User: The target is a bacterial DUF309 domain-containing protein.

Target sequence: MKLRSLQLQNMVDDRFYRACEHFDNEEYFEAHEVWEDLWNEAHGARHAFLQCLIQVAVALHHGRNGNWNGARKLCASALGYLEKGREEGKEVDLDRLRDHVLELELSIQKLMTGEPGEISYFKLPRI

Starting minibinder: SAERAARRARKAERIAAARRLLEIAEKLRSEAKENVQWVLNVVLDEDDENDDEEFFEYLFSLLRKTIAKSKRDLQ

Computed backbone of the complex, before any changes:
Amino acid sequence: MKLRSLQLQNMVDDRFYRACEHFDNEEYFEAHEVWEDLWNEAHGARHAFLQCLIQVAVALHHGRNGNWNGARKLCASALGYLEKGREEGKEVDLDRLRDHVLELELSIQKLMTGEPGEISYFKLPRI
Amino acid sequence: SAERAARRARKAERIAAARRLLEIAEKLRSEAKENVQWVLNVVLDEDDENDDEEFFEYLFSLLRKTIAKSKRDLQ
């Protein structure tokens, strides 16, 4: 009985962390696809937490490809979902993630004004 | 020019599409409505010269998935 429940939880955990590895390897499209599968299964605060991660990955994907205004807007949206998902985002240090996303948003704004610089990439701050 | 007119026409189509989705979302959970309203605001703020079709395809795909999930959750 409980072995089957543990096996199902391990499969969900494996998918979540596989996407984290994609993210840390700057494979943002792949990360978002895996998190989106989990997002489609989730509800409430867990759904919001996964949407935050998806939008950060997509922001980095489109920002890297030159859509800086779109990436900036995704960063702002992701920060809202971060707060809605705080109770169910236990795998990630959400305070450090928030700081990273704010720094990312600032780096994009500098690029939009013509200042020299790069997008502020980061590793996912796991707990 | 013809190119600028085409970009404005595509922006107008995105606005119309988002408004139709908003009408659907108003009958659903507030989370679906919030997502659609946010995308509508992004489209309204779109620069006429910024015609990133791939980015907007992602946004509308997210909206359709959010609406479909909300409908499944009500059943």
């Amino acid at each position: 009985m409980k072995l089957r429940s543990l096996q199902l939880q391990n499969m969900v955990d494996d998918r979540f962390y596989r996407a984290c590895e994609h993210f840390d390897n700057e494979e943002y499209f792949e990360a978002h696809e895996v998190w989106e599968d989990l997002w489609n299964e989730a509800h409430g605060a867990r759904h919001a937490f996964l949407q935050c991660l998806i939008q950060v990955a997509v922001a980095l994907h489109h920002g890297r490809n030159g859509n800086w205004n779109g990436a900036r807007k995704l960063c702002a949206s992701a920060l809202g979902y971060l707060e809605k998902g705080r109770e169910e985002g236990k795998e990630v240090d959400l305070d450090r993630l928030r700081d990273h996303v704010l720094e990312l948003e600032l780096s994009i704004q500098k690029l939009m004004t013509g200042e020299p610089g790069e997008i502020s990439y980061f590793k996912l701050p796991r707990i | 020019s013809a190119e600028r007119a085409a970009r404005r026409a595509r922006k107008a189509e995105r606005i119309a599409a988002a408004r139709r989705l908003l009408e659907i979302a108003e009958k659903l959970r507030s989370e679906a409505k919030e997502n659609v309203q946010w995308v509508l605001n992004v489209v309204l703020d779109e620069d006429d010269e910024n015609d990133d079709e791939e980015f907007f395809e992602y946004l509308f795909s997210l909206l359709r998935k959010t609406i479909a999930k909300s409908k499944r959750d009500l059943q």

None of these binders has been made or assayed, so every structure and every effect on binding is a prediction.

What does Y58W do, in the binder's third helix?

Expert: Predicted affinity increases sharply. The old tyrosine rests against just Val58 of the target. Tryptophan keeps that contact, reaches the target's His32, Ile54 and Leu74, and hydrogen bonds to its His32 and Glu36. The larger ring probably fills a hydrophobic patch more completely while offering a donor to the polar rim. This variant becomes the working design.

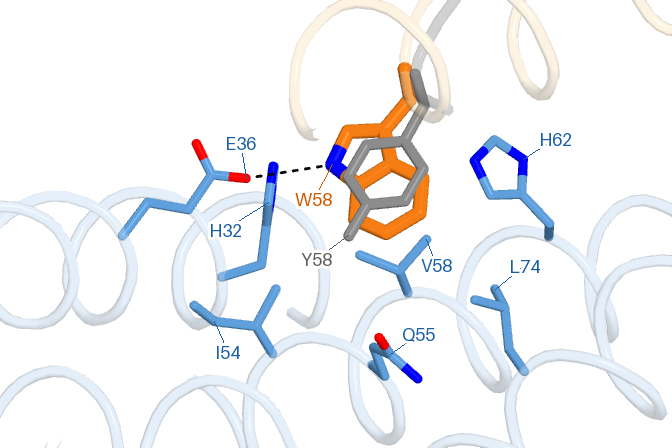
Y58W with the old side chain in gray, the new one in orange, and target residues including His32, Glu36, Ile54, Val58 and Leu74 in blue. These views use one predicted model apiece and draw its polar contacts as dashes; the description keeps to bonds found in a majority of the models.

User: What about E54G, in the same helix?

Expert: It comes out behind in the prediction. Glutamate lies against the target's His62, which glycine hardly reaches, and the binder's Lys69 loses a hydrogen bond to the backbone of target Asn40. Glycine also tends to destabilize helices, which may add to the cost. Glu54 stays.

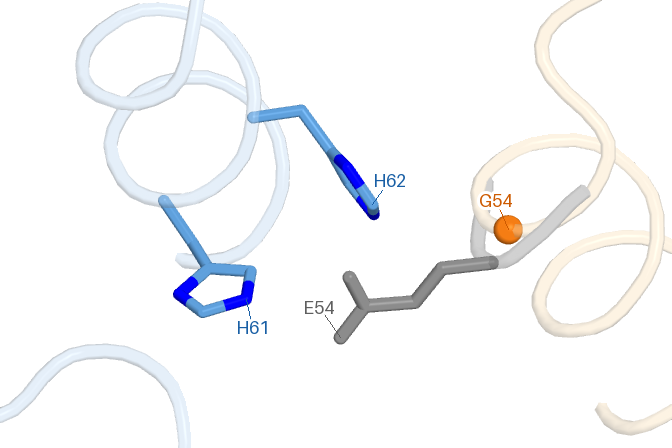
E54G beside the target's His61 and His62.

User: And N35W, in the second helix?

Expert: This variant is predicted to bind more tightly. In the working design, asparagine only grazes the target's Gln51 and Tyr81, whereas tryptophan settles against its Gln55 and Tyr81. Elsewhere, binder Leu62 gains contact with target Glu36, and binder Trp58 gives up its hydrogen bond to target His32. The broad ring likely covers surface that asparagine leaves open. The swap is carried forward.

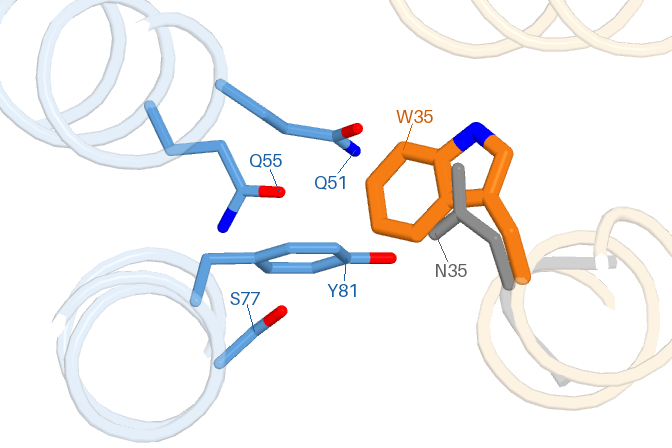
N35W with the target's Gln51, Gln55, Ser77 and Tyr81.

User: How does V42D fare, further along that helix?

Expert: It underperforms badly in silico. Valine sits against the target's Lys73, and aspartate, despite its complementary charge, scarcely meets it. The binder shifts: its Val43 and Glu46 now engage that lysine, and its Asp48 bonds to target Asn69. Meanwhile binder Asp45 loses its salt bridge to Lys73, and binder Trp35 and Trp38 leave target Gln55 and Leu74, respectively. A nonpolar partner for the lysine's hydrocarbon stem seems to help seat this helix, so Val42 is retained.

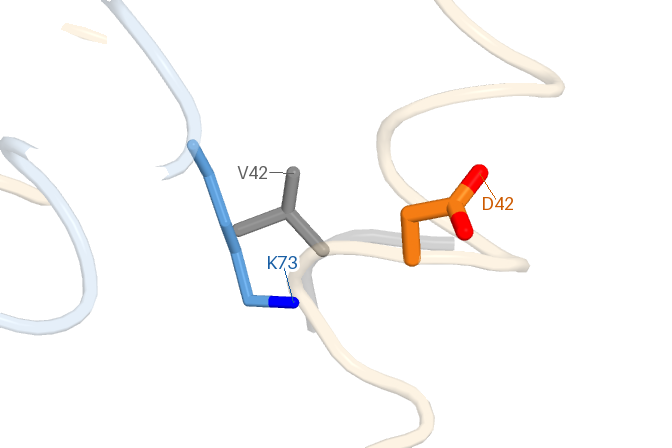
V42D near the target's Lys73, with the old binder laid onto the new pose.

User: What happens with W38F/T66A, which changes both the second and third helices?

Expert: The pair comes out ahead in the prediction. Phenylalanine touches the same target residues as tryptophan: Lys73, Leu74 and Ser77. Alanine nestles against the target's Trp39, which threonine only brushes, perhaps because a smaller side chain allows a closer approach. Binder Trp35 also trades target Tyr81 for Leu74, and binder Glu54 loses a hydrogen bond to target His61. This variant alone cannot say which swap matters, and both enter the working design.

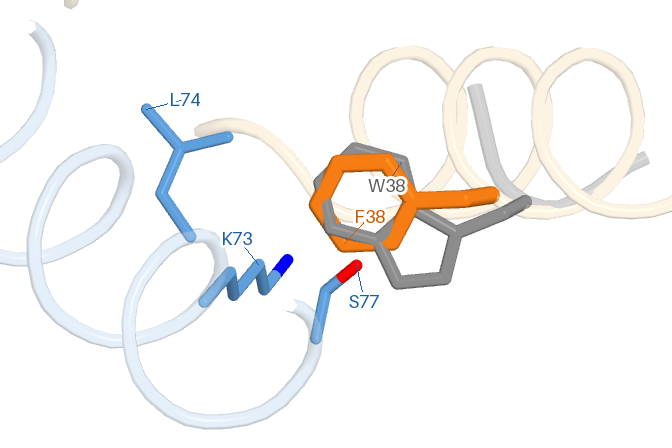
The W38F swap among the target's Lys73, Leu74 and Ser77.

User: What does D52E do, in the loop between those helices?

Expert: Predicted affinity decreases. Aspartate hydrogen bonds to the target's His62 and Asn67. Glutamate still touches Asn67 but makes neither bond, and binder Trp35 slips off target Leu74. The charge is unchanged, so the extra methylene probably puts the carboxylate out of position. The working design keeps Asp52.

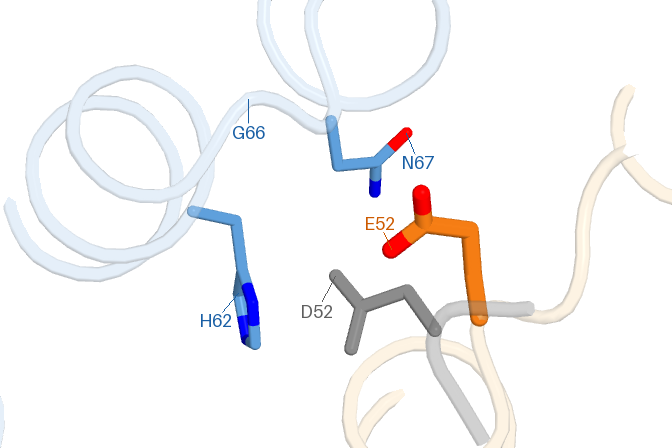
D52E with the target's His62, Gly66 and Asn67.

User: What if F38W puts the tryptophan back?

Expert: The prediction is essentially unchanged. Either ring lies against the target's Lys73, Leu74 and Ser77, although with tryptophan the binder's Asp52 loses its bond to target His62. Since this site accepts both aromatics, the earlier gain from W38F/T66A most likely comes from Ala66. Phe38 remains in place.

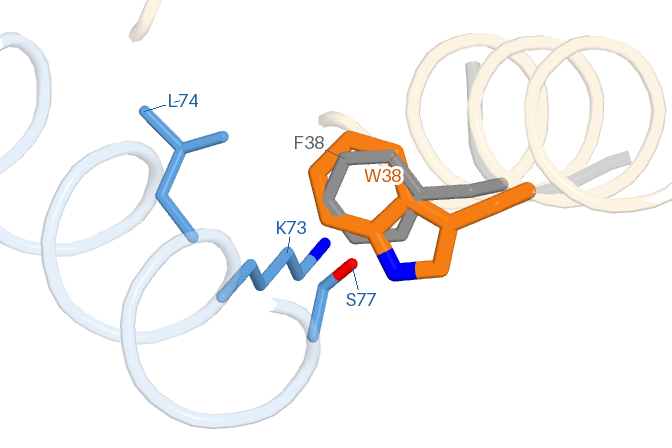
F38W against the target's Lys73, Leu74 and Ser77.

User: How about K69Q, late in the third helix?

Expert: It comes out about level in the prediction. Lysine hydrogen bonds to the target's His43 and to the backbone of its Asn40 and Ala42, while leaning on its His47. Glutamine bonds instead to His47 and the backbone of Trp39 and Asn40, and binder Asp45 moves against target Lys73. One polar network appears to substitute for another, so the positive charge seems dispensable. Lys69 stays in the working design.

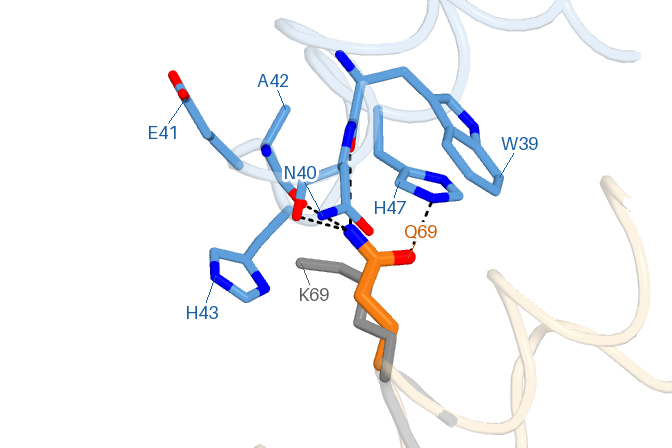
K69Q with the target's Trp39, Asn40, Ala42, His43 and His47.

User: And F55H, early in that helix?

Expert: This variant is predicted to bind much more weakly. Phenylalanine lies across the target's His62, Gly70 and Leu74. Histidine hydrogen bonds to His62 and touches Asn67, but abandons Gly70 and Leu74. The binder's Trp58 shifts from target Glu36 and Ile54 toward Phe29 and His32, and the binder's Asp52 loses its bond to target His62. A smaller, more polar ring probably covers this nonpolar patch poorly and unsettles its neighbours. Phe55 is kept.

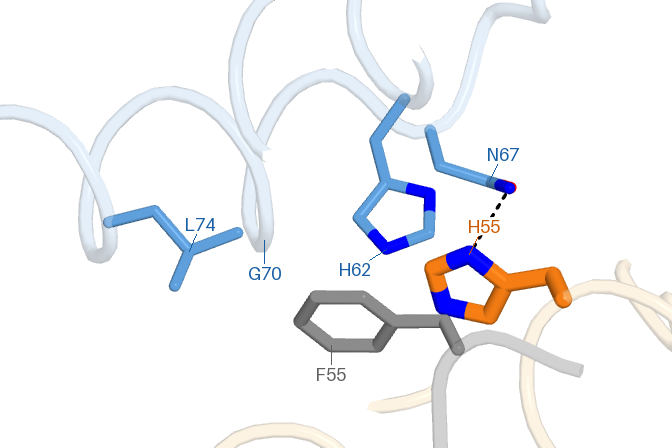
F55H with the target's His62, Asn67, Gly70 and Leu74.

User: What does A6R do, in the first helix?

Expert: It outperforms the working design in silico. Neither alanine nor arginine makes lasting contact with the target, so the contacts do not explain the gain. An effect on the binder's own fold or overall charge is possible, but that is conjecture. Arg6 joins the working design.

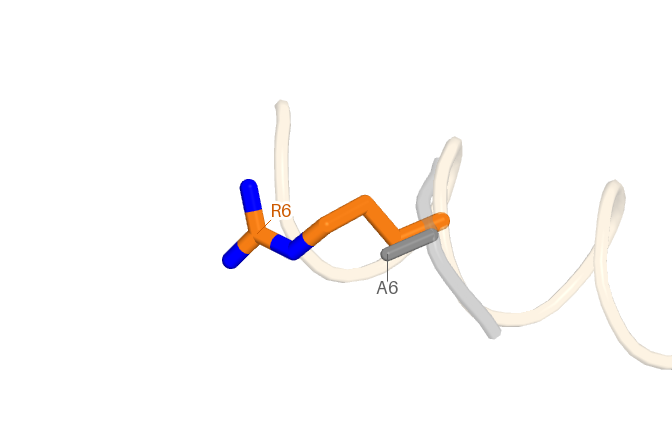
A6R, with no target residue close enough to be drawn.

User: And K33E, in the second helix?

Expert: Here predicted affinity decreases. Both lysine and glutamate stay clear of the target, leaving no interface explanation. Reversing the charge might disturb interactions within the binder. Lys33 is retained.

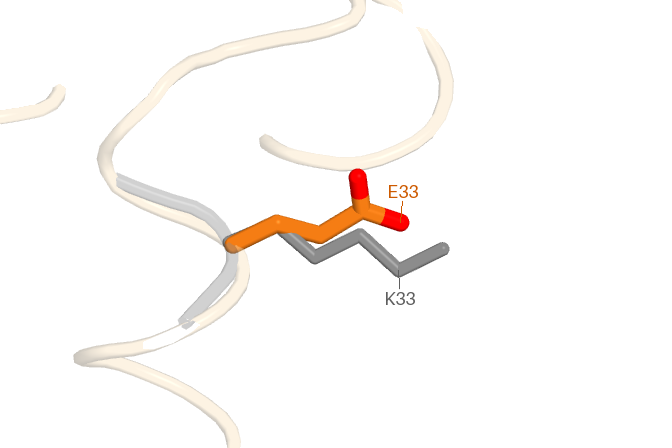
K33E, with no target residue near enough to appear.

User: What about W35N/N41D, both in the second helix?

Expert: That variant falls far behind in the prediction. Asn35 hydrogen bonds to the target's Gln51 but gives up the tryptophan's contacts with its Gln55 and Leu74. At binder position 41, asparagine just skims target Lys73, and aspartate makes no persistent contact. Binder Trp58 also loses target Ile54, and binder Leu62 loses target Glu36. The missing ring is a plausible cause, but this pair cannot separate the swaps. Neither is adopted.

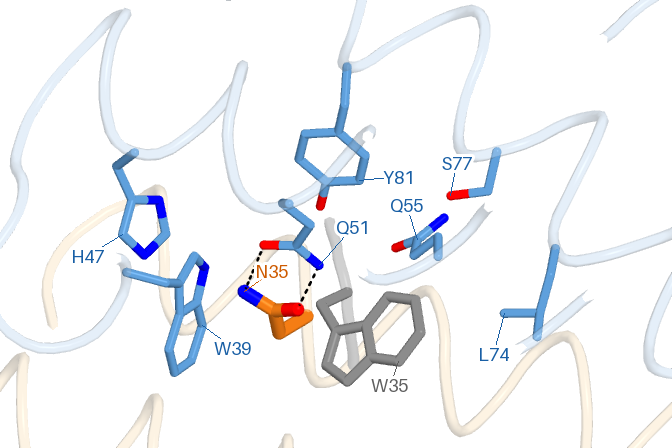
The W35N swap with target residues including Gln51, Gln55, Leu74 and Tyr81.

User: What does W35N do by itself?

Expert: It too is predicted to bind far more weakly, so this swap suffices for a large loss without N41D. Asparagine hydrogen bonds to the target's Gln51 and Tyr81, yet no longer covers its Gln55 and Leu74. Polar bonds that compete with water apparently cannot replace the surface buried by a large ring. Trp35 stays.

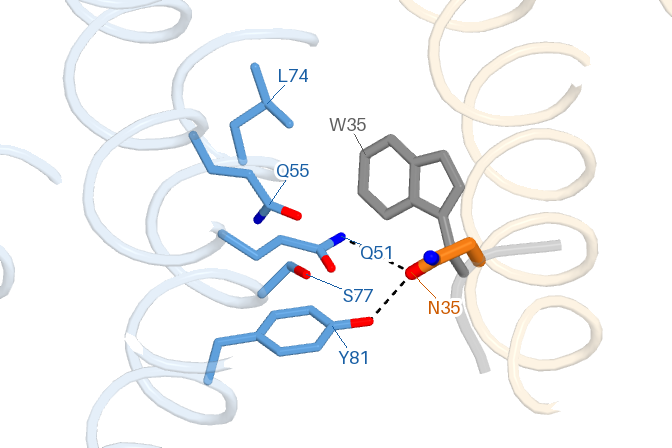
W35N with the target's Gln51, Gln55, Leu74, Ser77 and Tyr81.

User: How does the neighbouring swap E34K fare?

Expert: Predicted affinity holds roughly steady. Glutamate forms a salt bridge with the target's Lys84, and the swap replaces it with two positive charges close together. That the reversal is tolerated suggests the bridge contributes little, perhaps because water screens the charges and lysines can bend apart. The working design keeps Glu34.

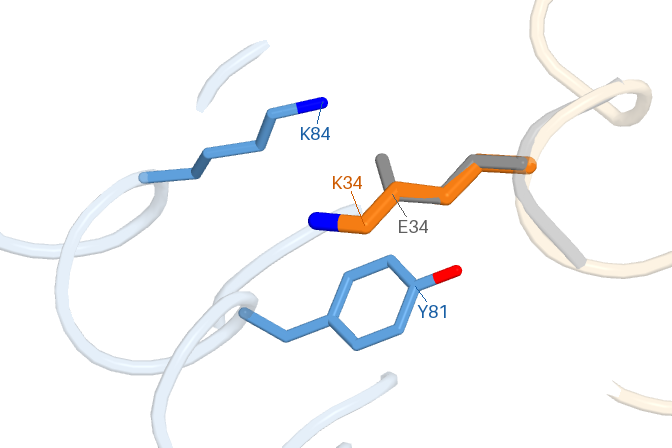
E34K near the target's Tyr81 and Lys84.

User: And V43L, also in the second helix?

Expert: It performs about the same in silico. Neither valine nor leucine engages the target consistently, so a conservative hydrophobic exchange presumably has little to alter. Val43 remains.

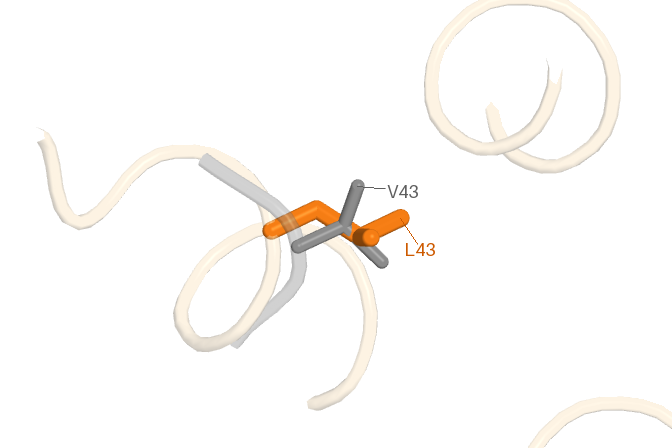
V43L, with no target residue within drawing range.

User: What happens with W35N/D52N, pairing the second helix with the loop?

Expert: Predicted affinity decreases steeply. Asn35 again exchanges contact with the target's Gln55 and Leu74 for hydrogen bonds to its Gln51 and Tyr81. Asn52 still touches target Asn67 but lacks the aspartate's bonds to it and to target His62, while binder Trp58 picks up target His32. Because W35N alone already causes a large drop, the cost of D52N is unclear. Both swaps are left out.

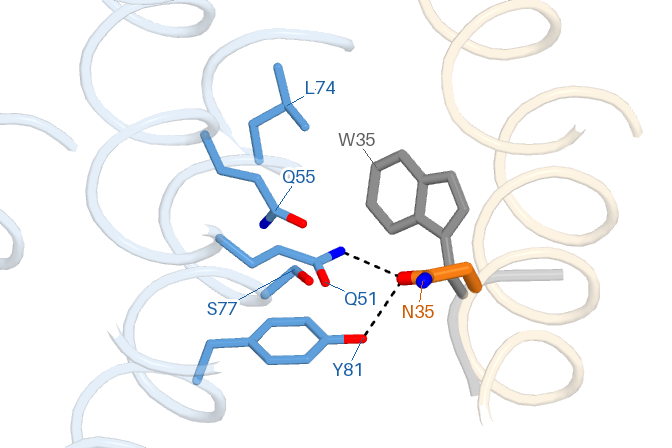
The W35N swap amid the target's Gln51, Gln55, Leu74, Ser77 and Tyr81.

User: Which design is best overall?

Expert: The working design carrying A6R/N35W/W38F/Y58W/T66A comes out far ahead of the starting binder in the prediction, and its interface is modelled with confidence.

Final sequence: SAERARRRARKAERIAAARRLLEIAEKLRSEAKEWVQFVLNVVLDEDDENDDEEFFEWLFSLLRKAIAKSKRDLQ

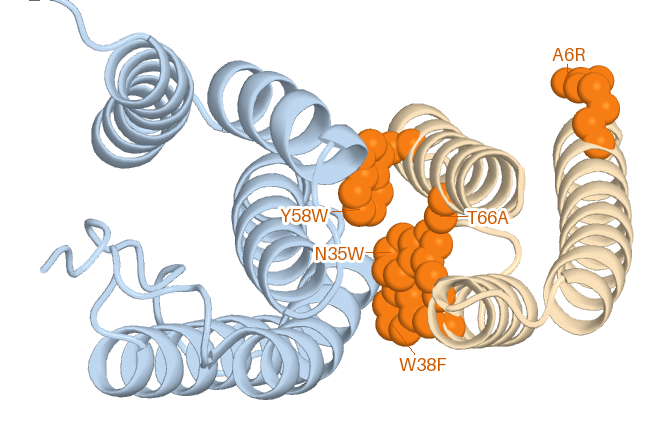
The whole final complex, with the target in pale blue, the binder in pale orange, and side chains that differ from the start as orange spheres.

User: What does this target want from a binder?

Expert: The predictions favor a cluster of aromatic side chains around the target's Leu74. Binder Trp58 also reaches target Ile54 and Val58 and bonds to Glu36, binder Phe55 covers target His62 and Gly70, and binder Trp35 rests on target Gln55. Binder position 38 takes either phenylalanine or tryptophan. Against the target's Trp39, the binder presents Leu62, Lys65 and Ala66, with a small side chain apparently preferred at 66.

Around that core, the predictions favor aspartate at binder position 52 for bonding to target His62 and Asn67, and valine over aspartate at 42, near target Lys73. Either lysine or glutamine serves at binder position 69, and the charge at 34 matters little. Away from the interface, the binder's Arg6 and Lys33 are preferred for reasons the contacts do not reveal.

The swaps to avoid are glycine at binder position 54, a longer acid at 52 and, above all, smaller polar residues at 35 or 55 or an aspartate at 42. In these models, new hydrogen bonds or salt bridges do not make up for lost hydrophobic contact.